One glutamate stands out on this target. It sits near the end of a helix, with a methionine just after it, and the starting binder meets it with two aromatic side chains and an arginine. The target is a DUF6894 family protein from Bradyrhizobium, and the binder is a nanobody. All structures and outcomes here are computed predictions, and no experiment stands behind them.

Target: MLLCTYSISDLTEFESDLAPIILDRDEAQEFASVLAQEILAEMPELICKGMCIVVYDEDGNAIAHAPLGAWQ

Starting nanobody: QVQLVESGGGSVQPGESLRLSCQASGRFFFVAMMAWYRQAPGKQRELVARIFRSGTIYYGDSAWGRFTISRDNTRNTVYLQMTSLNVEDTAVYYCNGLAISRGEHISLGPYWGRGTQVTVSS

Co-folded model of the target and the binder:
């Protein structure tokens, strides 16, 4: 289990405040994907905004990301 | 602008059960995720379980086979049914929630309750 942080970001101009989360390293990508899907289901207008969920390890390295929208 | 209030803690004997509740209230669009964490004296806070609005669940190692998380999206309430309690489950249990606000900017505020004490002793 790692003490990670995550945010929502457009990877250019906007990033939300970081929030803490405890994850296994191999679960970080699933967490990001599930959260992105949950947000998009309630806020479908975000699909075209270029937003991602980003998960960081304790050293601040990005270890997972998931787009709010298509995987392509 | 979001408050989380835990209830249901208390003192029990080994082998007994407790049900914890936590209700989110305040101004938000929705609560994407709710979770239970716990912290025993002298230890780091650890995940017990988390549940997303859709019902997707993740259990931490400490909860395996004995604890069940559920939520009522209408009431923005999360529950933790704890069974077969033992002394090692003695801790303060914290409710955690990720609430999404709608306004000029999207806000992802993690919110914490004040905690509820669970004590298991013979």
């Amino acid at each position: 289990m790692l003490l990670c942080t995550y945010s929502i970001s457009d990877l250019t101009e906007f990033e939300s405040d970081l929030a803490p989360i405890i994850l296994d390293r191999d679960e970080a990508q699933e967490f990001a994907s599930v959260l992105a899907q949950e947000i998009l289901a309630e806020m479908p207008e975000l699909i075209c905004k270029g937003m991602c969920i980003v998960v960081y390890d304790e050293d601040g390295n990005a270890i997972a990301h998931a787009p709010l929208g298509a995987w392509q | 602008q979001v408050q989380l209030v835990e209830s249901g803690g208390g003192s029990v004997q080994p082998g007994e059960s407790l049900r914890l509740s936590c209700q989110a209230s305040g101004r938000f669009f929705f609560v994407a995720m709710m979770a239970w964490y716990r912290q025993a004296p002298g230890k780091q806070r650890e995940l017990v379980a988390r549940i997303f609005r859709s019902g997707t669940i993740y259990y931490g190692d400490s909860a395996w086979g004995r604890f069940t998380i559920s939520r009522d999206n209408t009431r923005n309430t999360v529950y933790l049914q704890m069974t077969s309690l033992n002394v090692e489950d003695t801790a303060v249990y914290y409710c955690n929630g990720l609430a999404i606000s709608r306004g000029e900017h999207i806000s992802l505020g993690p919110y914490w309750g004040r905690g509820t004490q669970v004590t298991v002793s013979s």

Residues are numbered sequentially along each chain, not by an antibody scheme. The glutamate is the target's E42, and the methionine is M43. In the starting model, the binder's F29 and F30 (CDR1) and R53 (CDR2) gather around E42. F52 (CDR2) lies against the target's F31, V34, L35 and E38. In CDR3, L98 meets Y6 and L35, while R102 forms a salt bridge with E45. The parent is the best design so far, and each mutant is compared with it.

## Mutant 1: F30R

Q: We would like to know, if possible, whether the F30R mutant should be considered a downgrade from the parent. The position is in CDR1.

A: Yes, a downgrade, and a large one by prediction. In the parent, F30 lies against the target's I39, E42 and M43. The model cannot place R30 with any confidence. Although E42 is acidic, a likely reason is that a charged arginine is a poor replacement for an aromatic ring beside I39 and M43. The parent keeps F30.

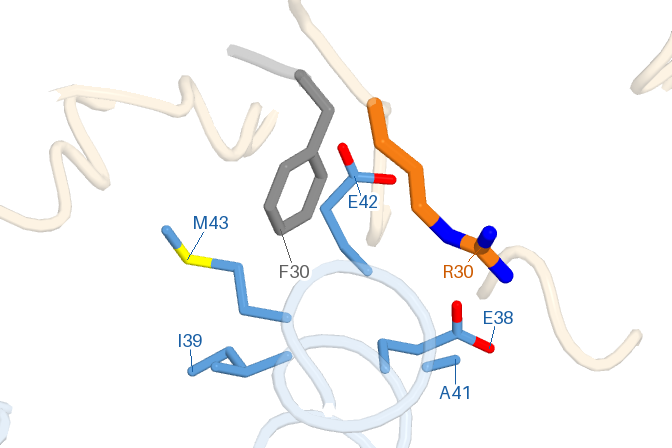
Close-up of F30R with target residues E38, I39, A41, E42 and M43; the old side chain is gray, the new one orange and the target blue. Dashes in these pictures mark polar contacts in a single prediction; the text counts only contacts that most of the models share.

## Mutant 2: P110S

Q: Say whether P110S, near the end of CDR3, hurts or helps the binder's binding to the target.

A: Helps, the model predicts, by a plain margin. P110 touches the target's A19; S110 touches both A19 and P20. Nearby, L108 gains contact with Y6 and S7, and I106 gains I8 but gives up L46. The small, polar serine probably suits this edge at least as well as proline does, though the neighbors' shifts may matter too. S110 is carried forward into the new parent.

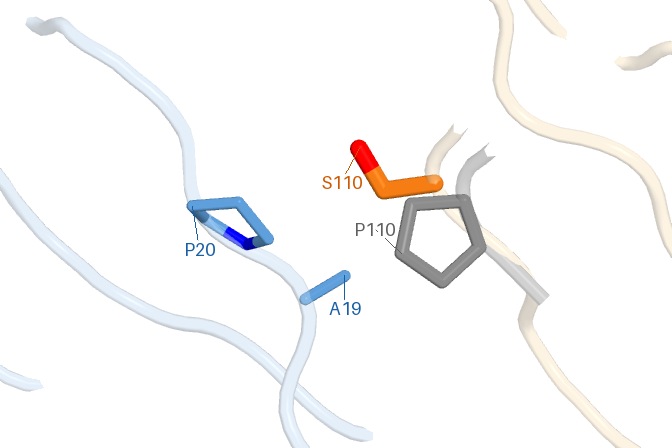
Close-up of P110S with target residues A19 and P20.

## Mutant 3: L98K

Q: What's L98K, at the start of CDR3, likely to do to binding?

A: Likely diminish it, and the predicted loss is large. L98 rests against the target's Y6 and L35, whereas K98 has no position the model trusts. The probable problem is a positive charge where the parent offers a nonpolar side chain to a largely nonpolar patch. The parent keeps L98.

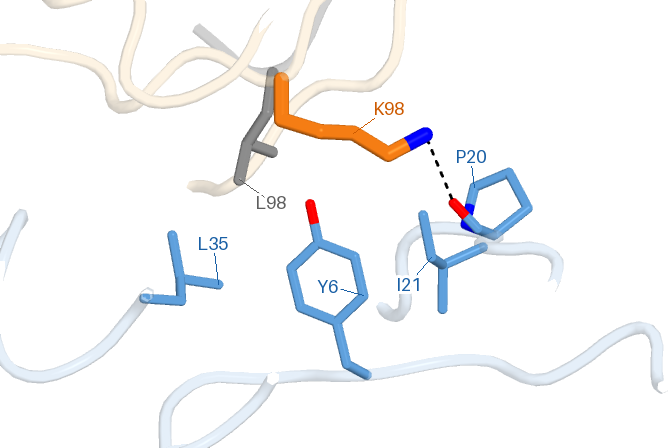
Close-up of L98K with target residues Y6, P20, I21 and L35.

## Mutant 4: I106L

Q: Does I106L, in CDR3, do anything to binding at all?

A: Yes, it weakens it, according to the prediction. I106 contacts the target's I8, F14 and M43. L106 keeps I8 and M43 but loses F14, and the neighboring L108 loses S7. Isoleucine and leucine are equally greasy and nearly equal in size, so the difference in branching is the likely cause. The parent keeps I106.

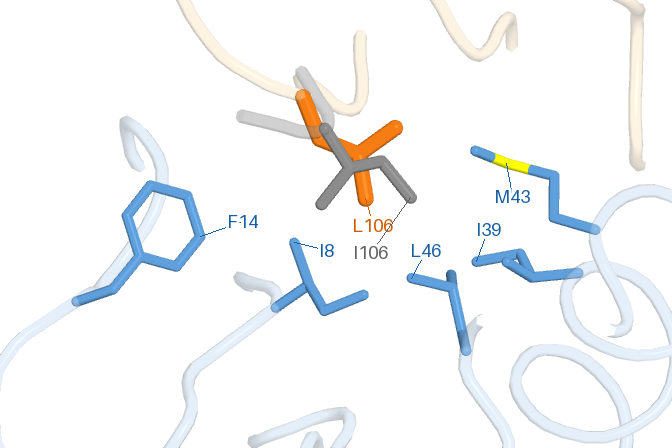
Close-up of I106L with target residues I8, F14, I39, M43 and L46.

## Mutant 5: L108A

Q: How does L108A, also in CDR3, change affinity for the target?

A: It probably leaves it unchanged. L108 touches the target's Y6, S7 and I8, and the much smaller A108 still reaches Y6 and I8. Elsewhere the changes run both ways: R102 gains a salt bridge with E42, while F29 loses E42 and M43 and R53 loses its packing against E42. The gains and losses may roughly cancel. With no predicted advantage, the substitution is dropped.

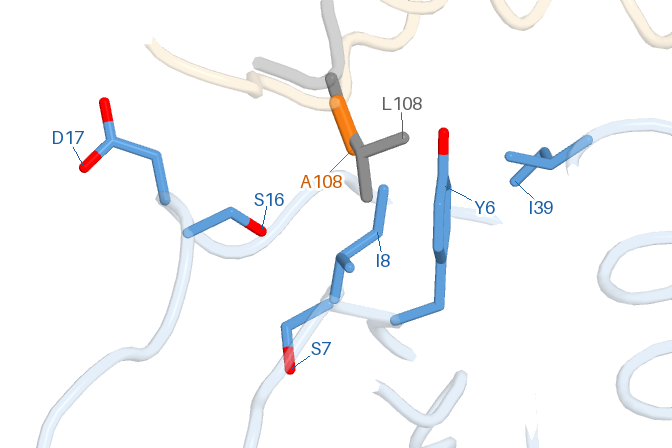
Close-up of L108A with target residues Y6, S7, I8, S16, D17 and I39.

## Mutant 6: R102Y

Q: I'd welcome your opinion on whether R102Y, in CDR3, pushes the affinity of the binder up or down.

A: Down, and far down, in the model's estimate. R102 contacts the target's M43 and pairs its positive charge with E45. Y102 still contacts M43, but a neutral tyrosine cannot form that salt bridge, which probably accounts for much of the loss. F29 also loses E42 and M43, and R53 loses a backbone hydrogen bond to E38. The parent keeps R102.

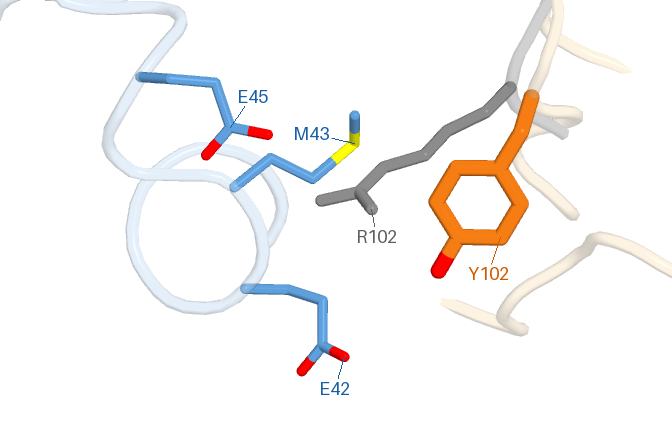
Close-up of R102Y with target residues E42, M43 and E45.

## Mutant 7: F52W

Q: We would like to know, if possible, whether the F52W mutant, changed in CDR2, should be considered a downgrade from the parent.

A: No, an upgrade, and a plain one by prediction. F52 and W52 contact the same four target residues: F31, V34, L35 and E38. Tryptophan's larger aromatic surface may fill this helical patch better, but the contact list alone doesn't prove it. Other contacts move both ways; for example, W112 gains I22 while R50 loses a hydrogen bond to the backbone of I22. W52 joins S110 in the new parent.

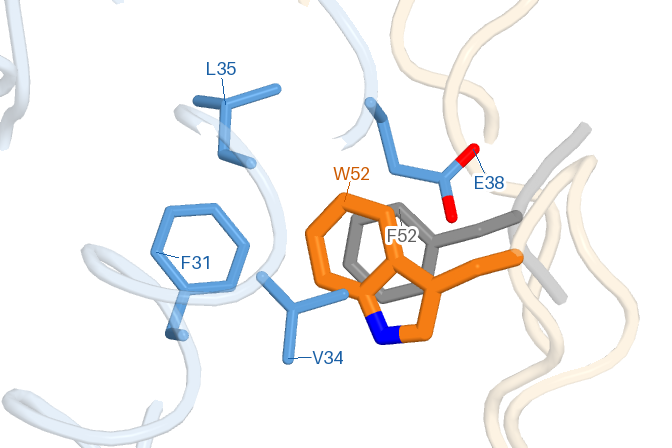
Close-up of F52W with target residues F31, V34, L35 and E38.

## Mutant 8: Y58N

Q: Say whether Y58N, late in CDR2, hurts or helps the binder's binding to the target.

A: Hurts, by a plain predicted margin. Y58 only grazes the target's E27 and E30, and N58 keeps just a light touch on E30. Asparagine is smaller and more polar, so lost bulk is a plausible reason. Around it, F29 loses E42 and I106 loses F14 and I39, while I106 gains L46 and F30 gains M43. The parent keeps Y58.

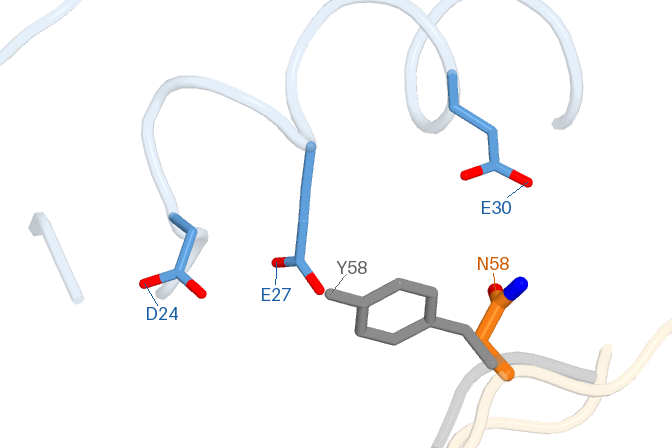
Close-up of Y58N with target residues D24, E27 and E30.

## Mutant 9: S54G

Q: What's S54G, in CDR2, likely to do to binding?

A: Likely nothing. S54 makes two hydrogen bonds to the target's E38, one from its backbone and one from its side chain. G54 has no side chain to make the second, but the backbone bond remains. That surviving bond may be the more important of the two. The parent keeps S54.

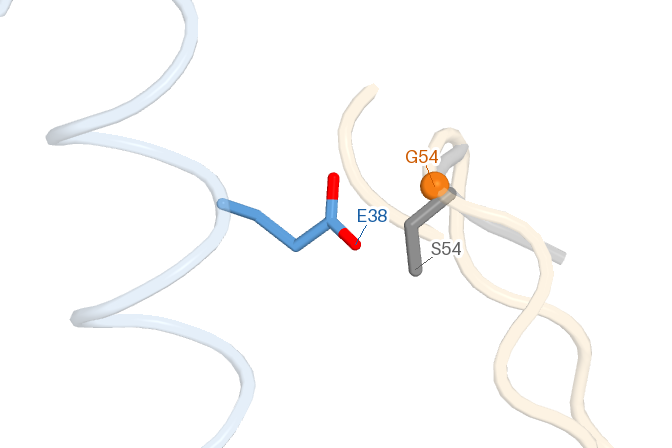
Close-up of S54G with target residue E38.

## Mutant 10: Y58L

Q: Does Y58L, a second substitution at this CDR2 position, do anything to binding at all?

A: Not really; it's predicted to be neutral. Y58 lightly touches the target's E27 and E30, and L58 lightly touches E27 alone. Leucine gives up the ring and the hydroxyl but stays bulky and nonpolar, which may be why it fares better than asparagine. The parent keeps Y58.

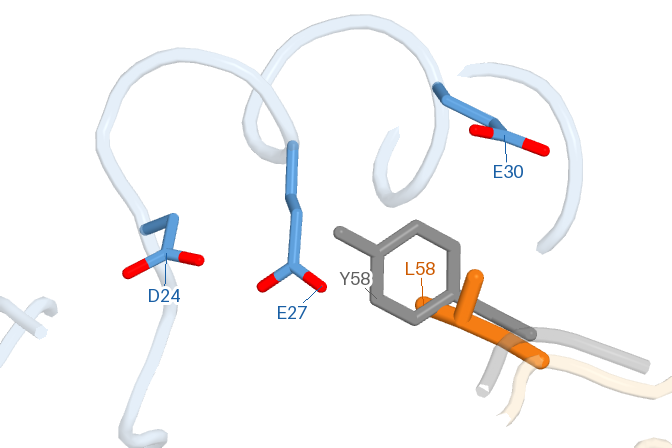
Close-up of Y58L with target residues D24, E27 and E30.

## Mutant 11: G109R

Q: How does G109R, in CDR3, change affinity for the target?

A: It probably lowers it, by a plain margin. G109 has only a faint contact with the target's Y6. R109 gains a salt bridge with D17, which looks attractive in isolation. Yet H105 loses F14, and I106 loses I8 and I39. The new charge pair probably doesn't repay that lost nonpolar contact. The parent keeps G109.

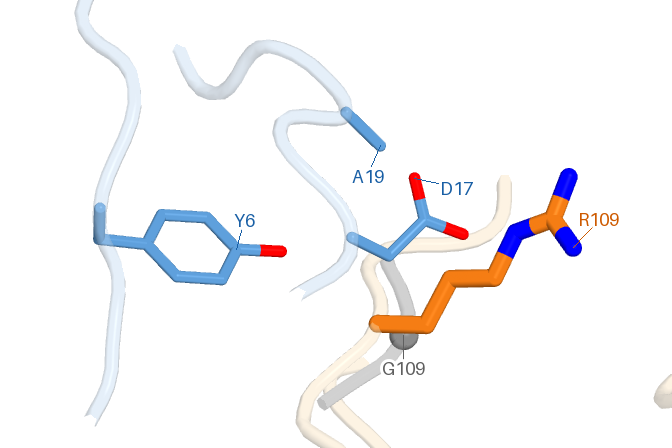
Close-up of G109R with target residues Y6, D17 and A19.

## Mutant 12: L98F

Q: I'd welcome your opinion on whether L98F, at the start of CDR3, pushes the affinity of the binder up or down.

A: Down, with a large predicted loss. L98 contacts the target's Y6 and F31; F98 keeps both and adds I21. Counted that way, the mutant ought to do well, so its contacts don't explain the result. The one recorded loss is between I106 and I39. Phenylalanine's extra size may simply not suit this spot. The parent keeps L98.

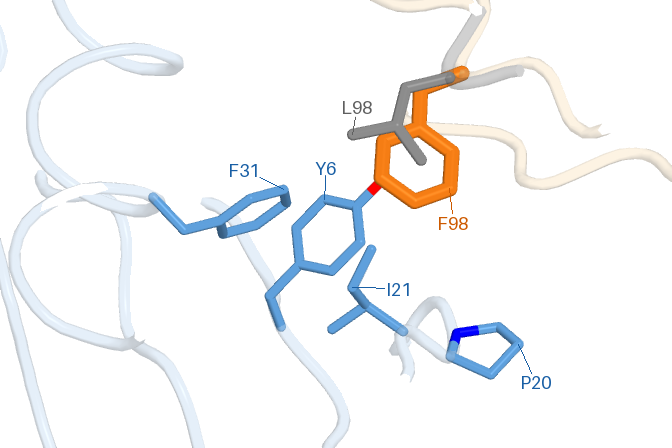
Close-up of L98F with target residues Y6, P20, I21 and F31.

## Mutant 13: G109D

Q: We would like to know, if possible, whether the G109D mutant, changed in CDR3, should be considered a downgrade from the parent.

A: No, an upgrade, with a plain predicted gain. D109 itself does little, lightly meeting the target's Y6 and A19 where G109 meets only Y6. The clearer changes are in CDR2: R50 gains a hydrogen bond to the backbone of I22, and Y58 gains both a hydrogen bond and packing with D24. How an aspartate at 109 leads to these is not clear from the contacts. D109 joins S110 and W52 in the new parent.

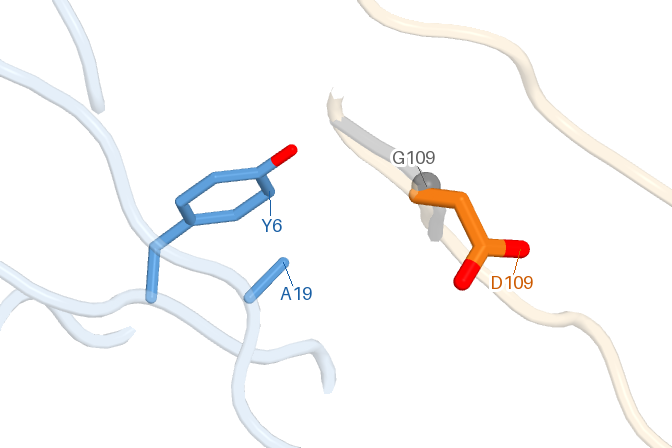
Close-up of G109D with target residues Y6 and A19.

## Mutant 14: R50L

Q: Say whether R50L, at the start of CDR2, hurts or helps the binder's binding to the target.

A: Hurts, and badly, the model predicts. R50 hydrogen-bonds to the backbone of the target's I22, forms a salt bridge with E27 and lies against F31. L50 holds no lasting contact with the target. Leucine has neither the charge nor the polar group for the first two roles, a likely reason for the drop. Y58 also loses D24, though it gains a hydrogen bond to E27. The parent keeps R50.

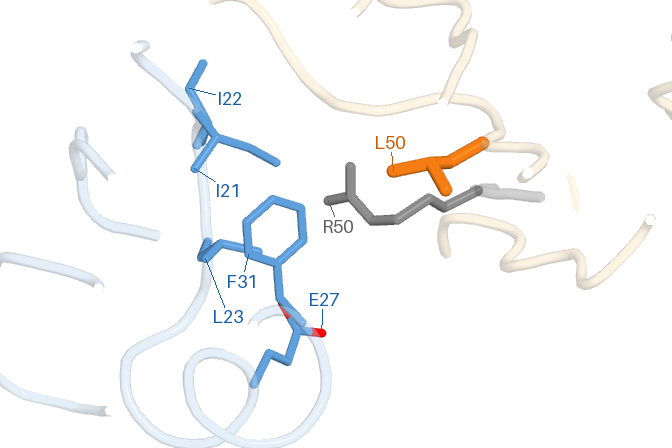
Close-up of R50L with target residues I21, I22, L23, E27 and F31.

## Mutant 15: R50E

Q: What's R50E likely to do to binding?

A: Likely diminish it, by a plain margin. All three of R50's contacts, with the target's I22, E27 and F31, disappear, and E50 settles on nothing in their place. A negative side chain cannot form a salt bridge with the acidic E27, which probably contributes. Y37 loses I22 as well, while Y58 exchanges its hydrogen bond to D24 for one to E30. The parent keeps R50.

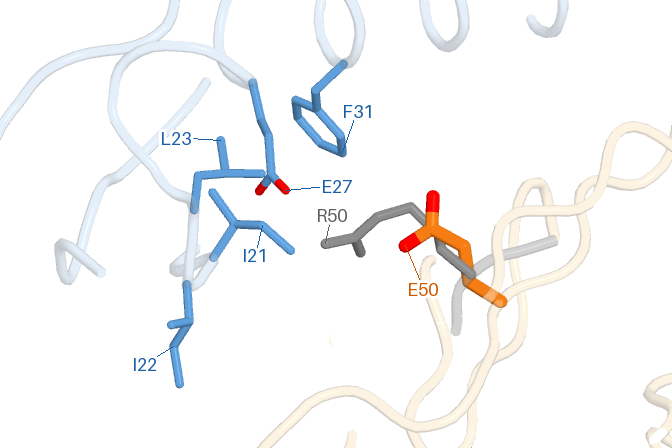
Close-up of R50E with target residues I21, I22, L23, E27 and F31.

## Mutant 16: H105P

Q: Does H105P, in CDR3, do anything to binding at all?

A: Not really; the prediction is neutral. Both H105 and P105 lie against the target's F14, so the main local contact survives, which may be why little changes. I106 loses I39, and S110 loses a hydrogen bond to Y6, without a clear predicted cost. The parent keeps H105.

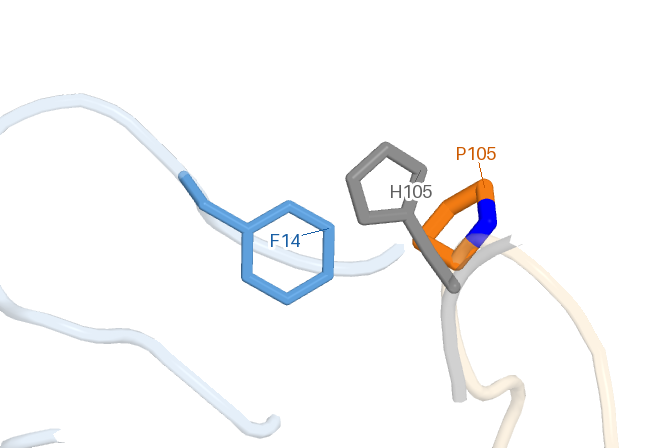
Close-up of H105P with target residue F14.

## Mutant 17: M33F

Q: How does M33F, in CDR1, change affinity for the target?

A: It probably leaves it unchanged. M33 brushes the target's I21 and F31, and the larger, aromatic F33 meets both more fully. Against that, R50 loses its hydrogen bond to the backbone of I22, L98 loses F31 and L108 loses L35. The local gain may be offset by these losses. The parent keeps M33.

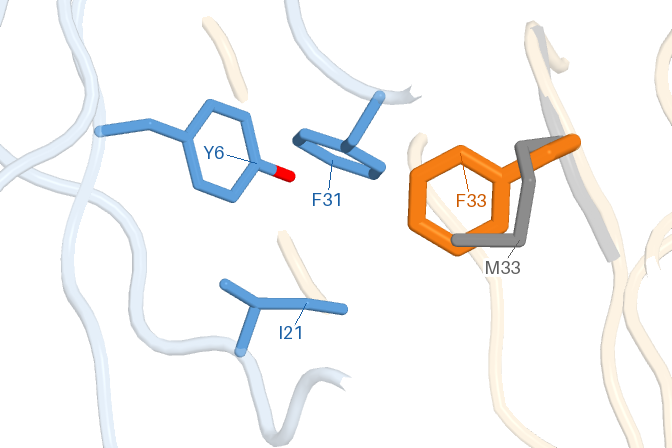
Close-up of M33F with target residues Y6, I21 and F31.

## Mutant 18: R50K

Q: I'd welcome your opinion on whether R50K pushes the affinity of the binder up or down.

A: Down, by a plain predicted margin. Lysine keeps the positive charge, yet K50 loses the target's I22, E27 and F31 and has only a slight contact with L23. Y58 also moves from D24 to E30. Charge alone is evidently not enough in the model; arginine's larger, differently shaped head group probably matters too. The parent keeps R50.

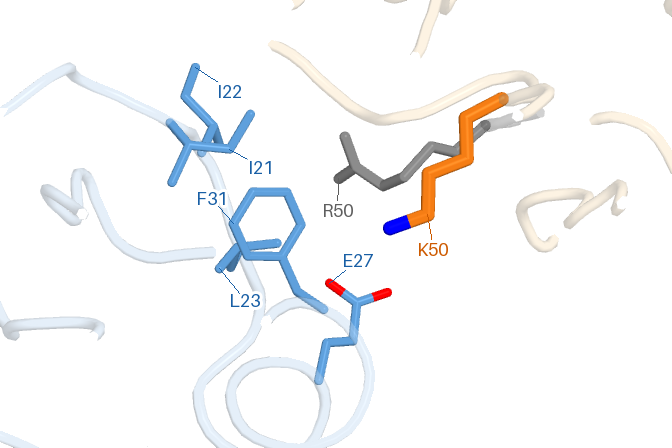
Close-up of R50K with target residues I21, I22, L23, E27 and F31.

## The best design and what the target wants

The overall best is the parent left standing after the last mutant: the starting nanobody with P110S/F52W/G109D. It is predicted to be far better than the start, and the model is confident of its interface.

Best design: QVQLVESGGGSVQPGESLRLSCQASGRFFFVAMMAWYRQAPGKQRELVARIWRSGTIYYGDSAWGRFTISRDNTRNTVYLQMTSLNVEDTAVYYCNGLAISRGEHISLDSYWGRGTQVTVSS

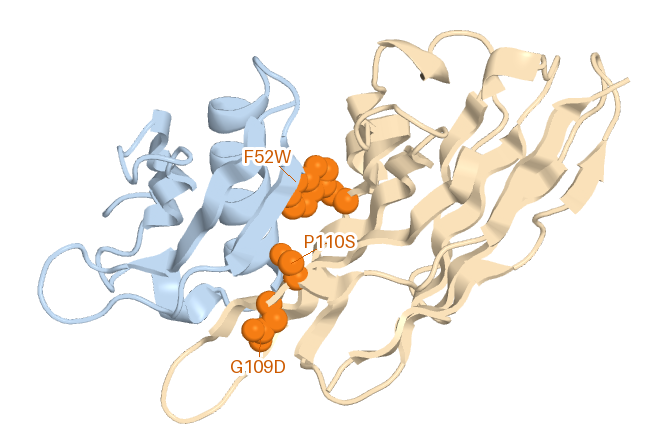
The whole final complex, with the target pale blue, the binder pale orange and the side chains that differ from the start shown as orange spheres.

The predictions favor a binder that pairs nonpolar surface with a few well-placed charges. At the helical patch of F31, V34, L35 and E38, they favor a large aromatic side chain at position 52, with tryptophan ahead of phenylalanine. By I39, E42 and M43, they favor keeping F30 over arginine, the only alternative tried there.

Position 50 calls for arginine specifically. Leucine, glutamate and lysine all lose its contacts with I22, E27 and F31, and all are predicted to be worse. R102, which pairs with E45, also looks important, though tyrosine is its only tested replacement.

In CDR3, position 98 favors leucine: both charged lysine and bulkier phenylalanine are costly. Isoleucine is preferred to leucine at 106. Serine is preferred to proline at 110. Position 109 favors aspartate over glycine and glycine over arginine, for reasons the contacts leave open.

Other positions are more forgiving. L108A, S54G, H105P and M33F are each predicted to be neutral, and position 58 accepts leucine in place of tyrosine but not asparagine. These single substitutions were tested in slightly different parents, so nothing here shows how they would combine.

What to avoid, then, is a charge in place of F30 or L98, the loss of arginine at 50 or 102, and a new salt bridge bought at the expense of nonpolar contacts. One untested spot deserves a look: the binder's D61 lies close to the target's D24, and two like charges there may be unhelpful.